# Nanobody mutations at an interface with phosphoribosyl-AMP cyclohydrolase

The target was a bacterial phosphoribosyl-AMP cyclohydrolase.

Target sequence: MNTTLDFDKAGGLVPAVAQDADTGEVLMLAWMNREAFDETVRTGRAVYFSRSRNKLWRKGEESGHFQEVRGVFVDCDADTVLLKVKQIGGAACHEGYKSCFFRQLNEGELKVVAERIFDPKAVYKK

Starting nanobody, numbered sequentially along the chain: EVQLVESGGGLVQAGGSLRLFCAASGFTFSDYWMAWLRQAPGKRREWVATIATLGTAQYADSVKDRFTISRDNAKNTVSLQMNSLKPEDTAIYFCARANLLGLIEEVSSYDYWGQGTQVTVSS

Here is the predicted structure of the unmutated complex.
């Protein structure tokens, strides 16, 4: 399997959007370098690149909340990836929400507009 | 040239089992997701199962828990173990290579196909 993602155009990283393959809901946005993209394709599980930690982020490695890849899409400029995934554990967000986009801007304030699926303290030992 | 050759089809009574095999050649097998799809008479080709290069598998709801896809990257083979077969499983089964620019459930996500092997499940 080959793709012509243009990592050079984006300075070595491309944005990657994760979308629920069943509902179409956008779950999160993260980044991939070439290694992360290649491992995602090889394993069928989402792997991102953490800019803050400067290393691969194998989504779900510690929690078991893997994102199983149902499809890989590339945008028209070949510089953005869309992953359609099955989110194991139901929540893509470390805060326990299905989507990382759980706050709505409403009259100048950010308001939580989703229900927490799990308690992050019960899953992520701090 | 890419070649996919299926085998193992046949006639089996309902409730029985079959194991299908696919021999692949002409490409770097370990670089590609592989799949089984099927086509019943008069029906459109439909997705059955897909397996990633390192063995993570996904299944159509209609066959989940009854069928198991597996691969052997050293032998360049894909297999499909089919248990608890039903007359509705009667179809030509095709081995296919994924291009991965699309959903694994869509026929258009597969760029090379075998000739197929017939599975017939009698009631």
């Amino acid at each position: 399997m080959n793709t012509t993602l243009d990592f050079d155009k984006a300075g070595g990283l491309v944005p990657a959007v994760a979308q629920d393959a069943d509902t179409g809901e956008v779950l999160m946005l993260a980044w991939m370098n070439r290694e992360a993209f290649d491992e995602t394709v090889r394993t069928g599980r989402a792997v991102y690149f953490s800019r803050s930690r400067n290393k691969l982020w194998r989504k779900g490695e510690e929690s078991g909340h893997f994102q199983e890849v149902r499809g890989v899409f590339v945008d028209c400029d070949a510089d953005t990836v869309l992953l359609k995934v099955k989110q194991i554990g139901g929540a893509a967000c470390h805060e326990g929400y299905k989507s990382c986009f759980f706050r709505q801007l409403n009259e100048g304030e950010l308001k939580v507009v989703a229900e927490r699926i799990f308690d992050p303290k019960a899953v992520y030992k701090k | 040239e890419v070649q996919l050759v299926e085998s193992g089809g046949g006639l089996v009574q309902a409730g029985g089992s079959l194991r299908l095999f696919c021999a692949a050649s002409g490409f770097t097998f370990s670089d590609y997701w592989m799949a089984w799809l099927r086509q019943a008479p008069g029906k459109r080709r439909e997705w059955v199962a897909t397996i990633a290069t390192l063995g993570t598998a996904q299944y159509a709801d209609s066959v989940k828990d009854r069928f198991t896809i597996s691969r052997d990257n050293a032998k360049n083979t894909v297999s499909l173990q089919m248990n608890s077969l039903k007359p509705e499983d009667t179809a030509i089964y095709f081995c296919a290579r994924a291009n991965l620019l699309g959903l694994i459930e869509e026929v258009s996500s597969y760029d090379y196909w075998g000739q197929g092997t017939q599975v017939t499940v009698s009631s």

All structures and binding effects were predicted by computation, and none was measured.

## 1. Q58D/L100E

The double mutation Q58D/L100E ranked worse than the starting design, which remained the incumbent. Q58, in CDR2, had hydrogen-bonded to the backbone of target V69 and to target R70, against which it also packed. L100, in CDR3, had rested on target M1. The mutant could not be placed reliably, and the loss could not be assigned to either new carboxylate alone.

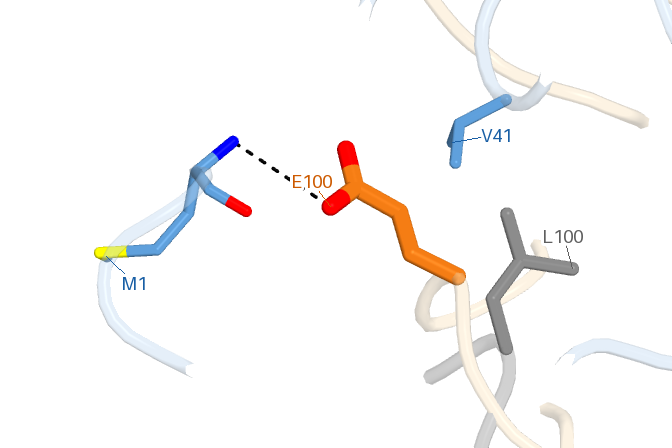
L100E is shown with target M1 and V41, with the old side chain in gray, the new in orange and target residues in blue. Dashes in these pictures mark polar contacts in a single prediction; the text counts only contacts that most of the models share.

## 2. L54A

Predicted affinity increased with L54A, which was carried forward. This CDR2 residue kept its backbone hydrogen bond to the backbone of target R42 and, as alanine, also packed against target R42 and T43. The smaller side chain probably let the loop settle closer to the target helix.

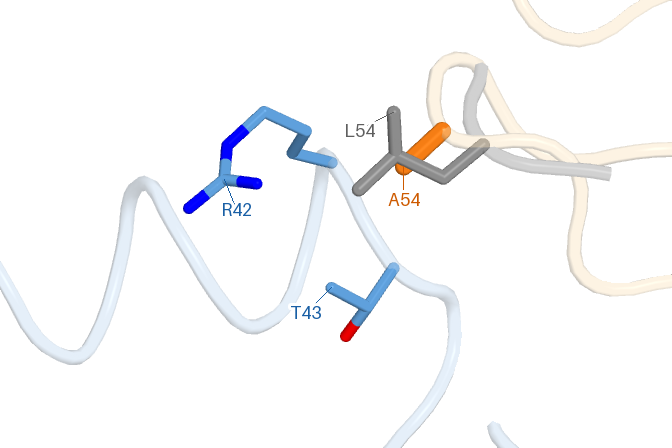
L54A is shown with target R42 and T43.

## 3. Q58I

The calculation disfavored Q58I. In the incumbent, the glutamine lay against target E68 and hydrogen-bonded to target R70 and the V69 backbone. No dependable model of the mutant emerged, but an isoleucine side chain cannot form these bonds. Together with round 1, this suggested that the target strand suited glutamine's reach and polar amide.

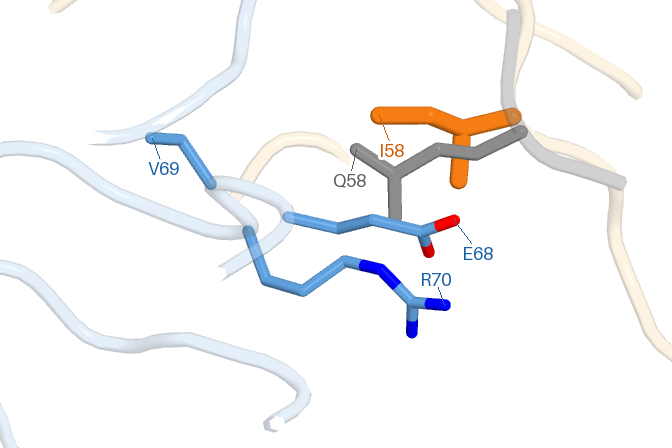
Q58I is shown with target E68, V69 and R70.

## 4. D31L/G102Q

D31L/G102Q was predicted to destabilize the complex and was dropped. D31, in CDR1, had made no consistent contact, while G102, in CDR3, had only grazed target R70, G71 and F73. With the mutant's placement uncertain, these sparse contacts did not explain the result.

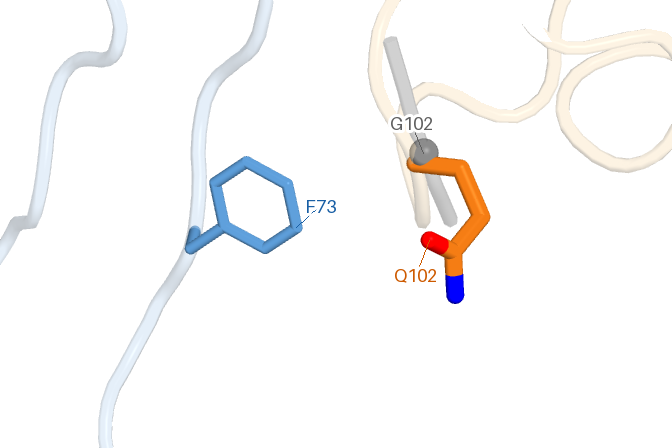
G102Q is shown with target F73.

## 5. A54E/G102L

A54E/G102L ranked about level with the incumbent and was not kept. Binder E54 retained the backbone bond and packing with target R42 and added a salt bridge to it, but no longer packed against target T43. Binder T53 also lost its backbone-to-backbone bond with R42. In CDR3, L102 merely brushed target R70, G71 and V72. Gains and losses at the helix may have canceled.

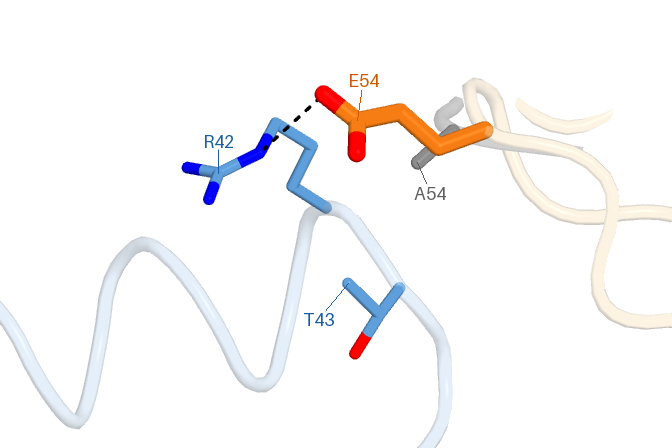
A54E is shown with target R42 and T43.

## 6. A52T

A52T was predicted to be harmless but no improvement, so alanine stayed. Both residues packed against target T43, and threonine added a hydrogen bond to the backbone of target R42. Its CDR2 neighbor T53, however, lost its backbone-to-backbone bond with R42, suggesting that one polar contact had simply been traded for another.

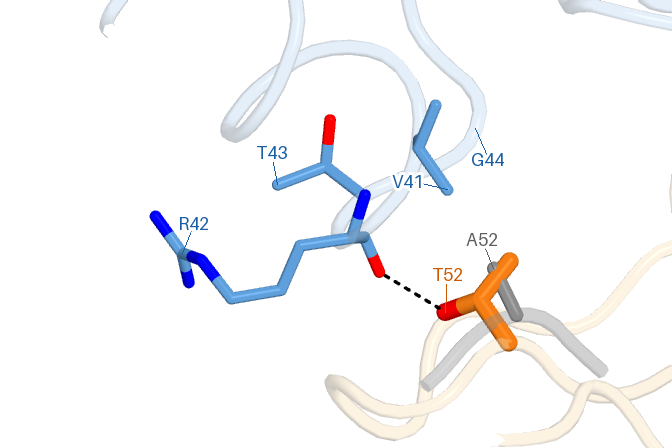
A52T is shown with target V41, R42, T43 and G44.

## 7. L101Y

Predicted affinity was essentially unchanged by L101Y, and the incumbent stood. The CDR3 leucine had made no lasting contact, and tyrosine only skimmed target M1 and V72. The larger ring apparently buried too little surface to matter.

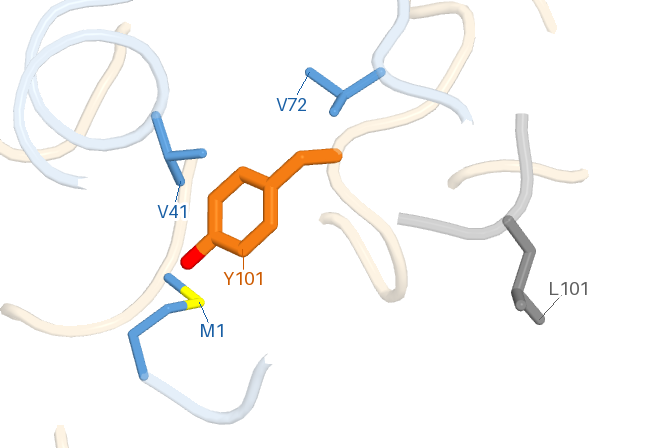
L101Y is shown with target M1, V41 and V72, with the old binder superimposed on the new pose.

## 8. G102E/I104Q

G102E/I104Q ranked far worse and was discarded. Whereas G102 had scarcely reached the target, its CDR3 neighbor I104 had packed against target R70 and shared a backbone-to-backbone hydrogen bond with it. The mutant had no well-defined binding mode. Making position 104 polar was a plausible cause, although its effect could not be separated from that of the new charge at 102.

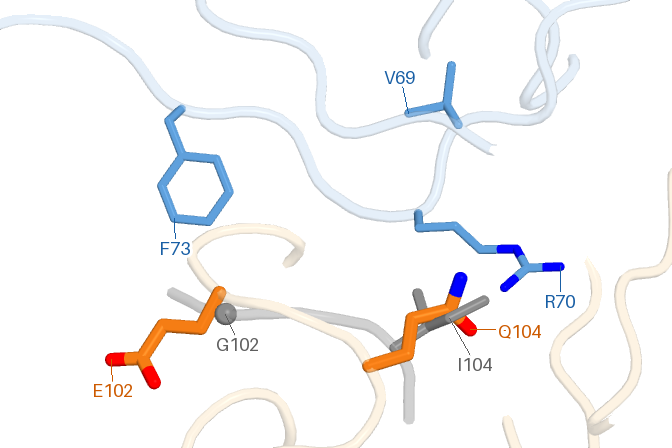
G102E/I104Q is shown with target V69, R70 and F73.

## 9. I104V

Predicted affinity decreased with I104V, so isoleucine was retained. Valine is also hydrophobic and β-branched but has one carbon fewer. Its contacts could not be modeled with confidence. The result suggested that the full isoleucine side chain was needed to pack against target R70, perhaps steadying the backbone bond as well.

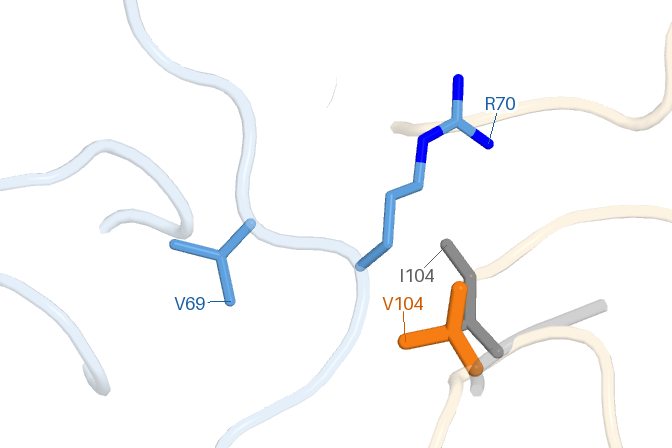
I104V is shown with target V69 and R70.

## 10. L100V

The calculation was indifferent to L100V, which was not adopted. Leucine had packed against target M1, and valine reached both M1 and V41. Either aliphatic side chain seemed adequate for this nonpolar patch, and the additional partner brought no evident advantage.

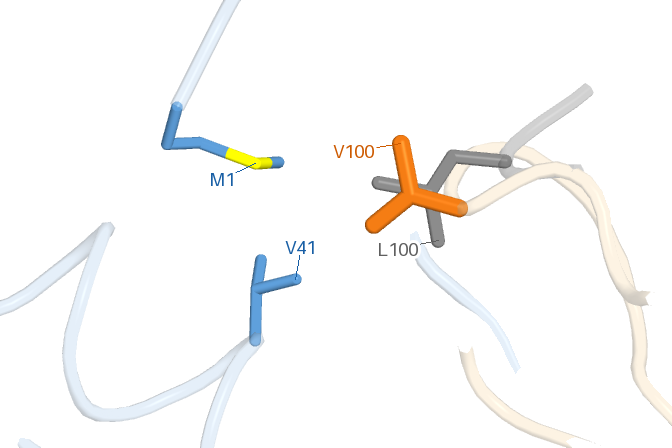
L100V is shown with target M1 and V41, with the old binder superimposed on the new pose.

## 11. T56D

T56D was predicted to be very harmful and was rejected. The CDR2 threonine had hydrogen-bonded to the backbone of target T43 and lain against target R45. Although a nearby arginine might seem to invite an acidic residue, no reliable complex was obtained. Aspartate may have lost the hydrogen bond while paying to shed water from its charge.

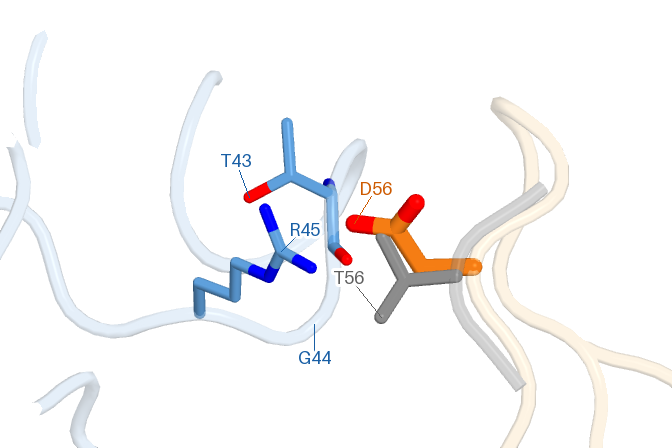
T56D is shown with target T43, G44 and R45.

## 12. L103Y

L103Y left the ranking about the same, and the incumbent was kept. The CDR3 leucine had packed against target R70 and K84. Tyrosine held on to R70 but exchanged K84 for target A21, while binder L100 gained contact with target V41. The ring appeared to redistribute the packing without improving it.

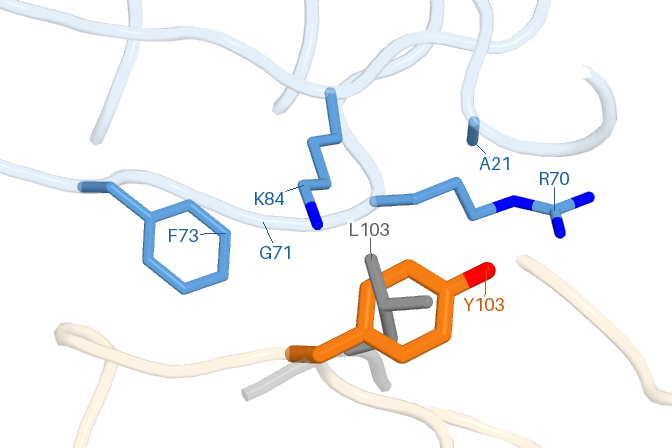
L103Y is shown with target A21, R70, G71, F73 and K84.

## 13. T53M

The calculation strongly favored T53M, which joined L54A in the incumbent. Threonine had been tied to the backbone of target R42 through both its own backbone and its side chain. Methionine kept the backbone bond, gave up the other and packed against target V41 and R42. Its long, flexible side chain presumably gained more by covering the nonpolar parts of this helix than the hydroxyl had contributed.

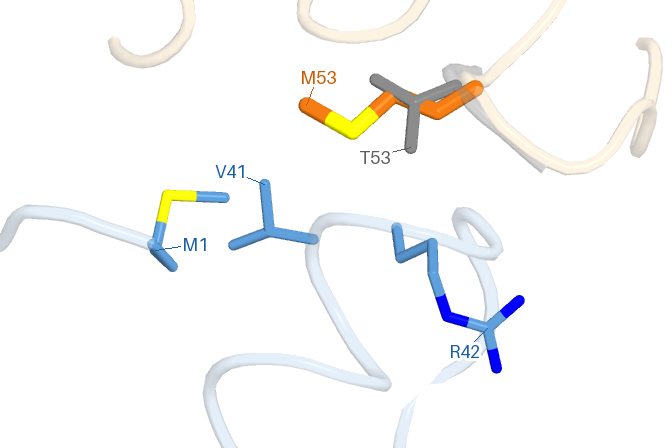
T53M is shown with target M1, V41 and R42.

## 14. I104W

I104W ranked worse than the new incumbent and was set aside. Tryptophan preserved isoleucine's backbone bond and packing with target R70 and also reached target V69. The contacts alone therefore did not explain the decline, though the bulky indole may have fitted the strand less comfortably.

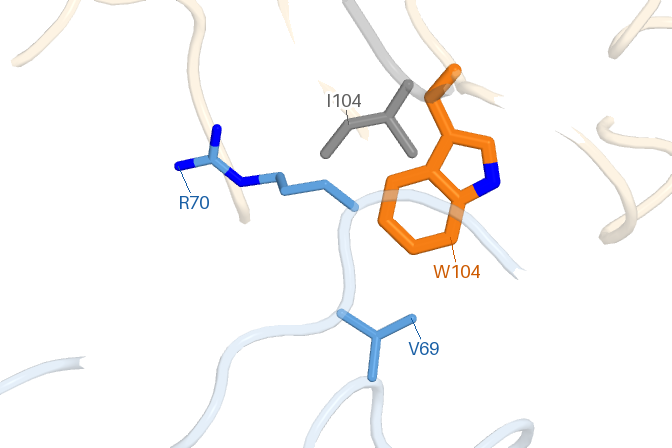
I104W is shown with target V69 and R70.

## 15. I104D

Predicted affinity fell sharply with I104D, which was not retained. Isoleucine's packing and backbone bond with target R70 gave way to an arrangement too uncertain to interpret. Aspartate could in principle pair with arginine, but this position seemed to require nonpolar contact rather than a complementary charge.

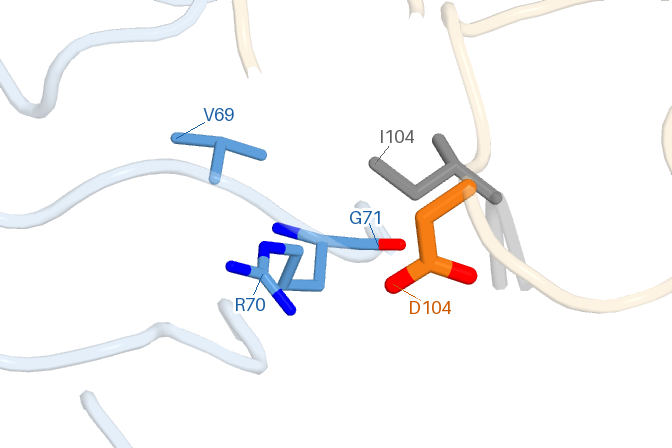
I104D is shown with target V69, R70 and G71.

## 16. I104Y

I104Y was strongly disfavored by the calculation, and isoleucine again stayed. Tyrosine maintained both the backbone bond and the packing with target R70, so no lost contact accounted for the penalty. Since smaller, polar and aromatic replacements had all fared worse, the position probably depended on shape as well as hydrophobicity.

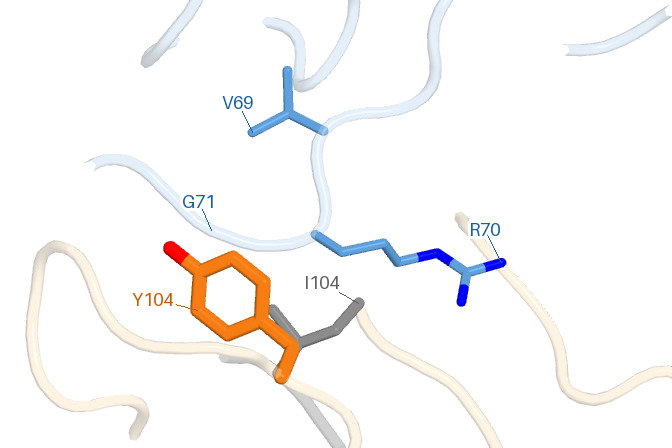
I104Y is shown with target V69, R70 and G71.

## 17. T56Q/L100I

T56Q/L100I was predicted to stabilize the complex, and both mutations were adopted. Binder Q56 replaced threonine's hydrogen bond to the backbone of target T43 with packing against T43 and R45. Binder I100 packed against target V72, whereas leucine had only grazed V41 and V72. Meanwhile, binder W33 lost contact with target V69. Closer packing at either mutated position could have produced the gain. Because the bond to T43 was dispensable here, the earlier T56D penalty more likely reflected aspartate's charge or fit.

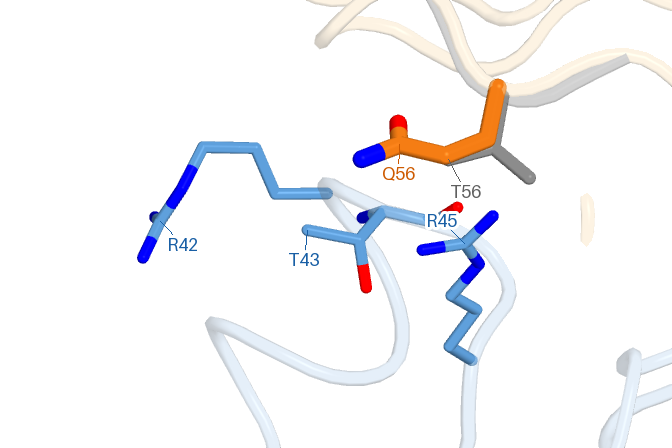
T56Q is shown with target R42, T43 and R45.

## The final design and the target's preferences

The best design carried T53M/L54A/T56Q/L100I and ranked far better than the start. Its interface was predicted with moderate confidence.

Final sequence: EVQLVESGGGLVQAGGSLRLFCAASGFTFSDYWMAWLRQAPGKRREWVATIAMAGQAQYADSVKDRFTISRDNAKNTVSLQMNSLKPEDTAIYFCARANILGLIEEVSSYDYWGQGTQVTVSS

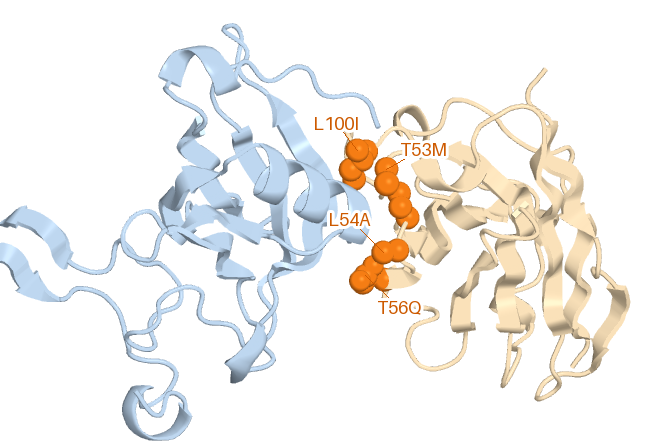
The final complex is shown with the target in pale blue, the binder in pale orange and the side chains of T53M/L54A/T56Q/L100I as orange spheres.

The predictions favored a binder that engaged two target surfaces, the helix at V41–T43 and the strand at E68–F73. At the helix, binder W33 packed against V41 and G44 and hydrogen-bonded to the V41 backbone, while binder positions 53 and 54 made backbone bonds with R42. The preferred side chains were a long, nonpolar methionine at 53 and a small alanine at 54. Neutral glutamine at 56 and isoleucine at 100 were favored as a pair.

Along the strand, the calculation preferred a hydrogen-bonding glutamine at binder position 58 and isoleucine at 104. Both engaged target R70, which also formed a salt bridge with binder E105, although E105, like W33, was never varied. Binder positions 52, 101 and 103 tolerated the larger residues tried without benefit. The predictions argued against replacing Q58 or I104, and especially against placing aspartate at 56 or 104, even with a target arginine close by.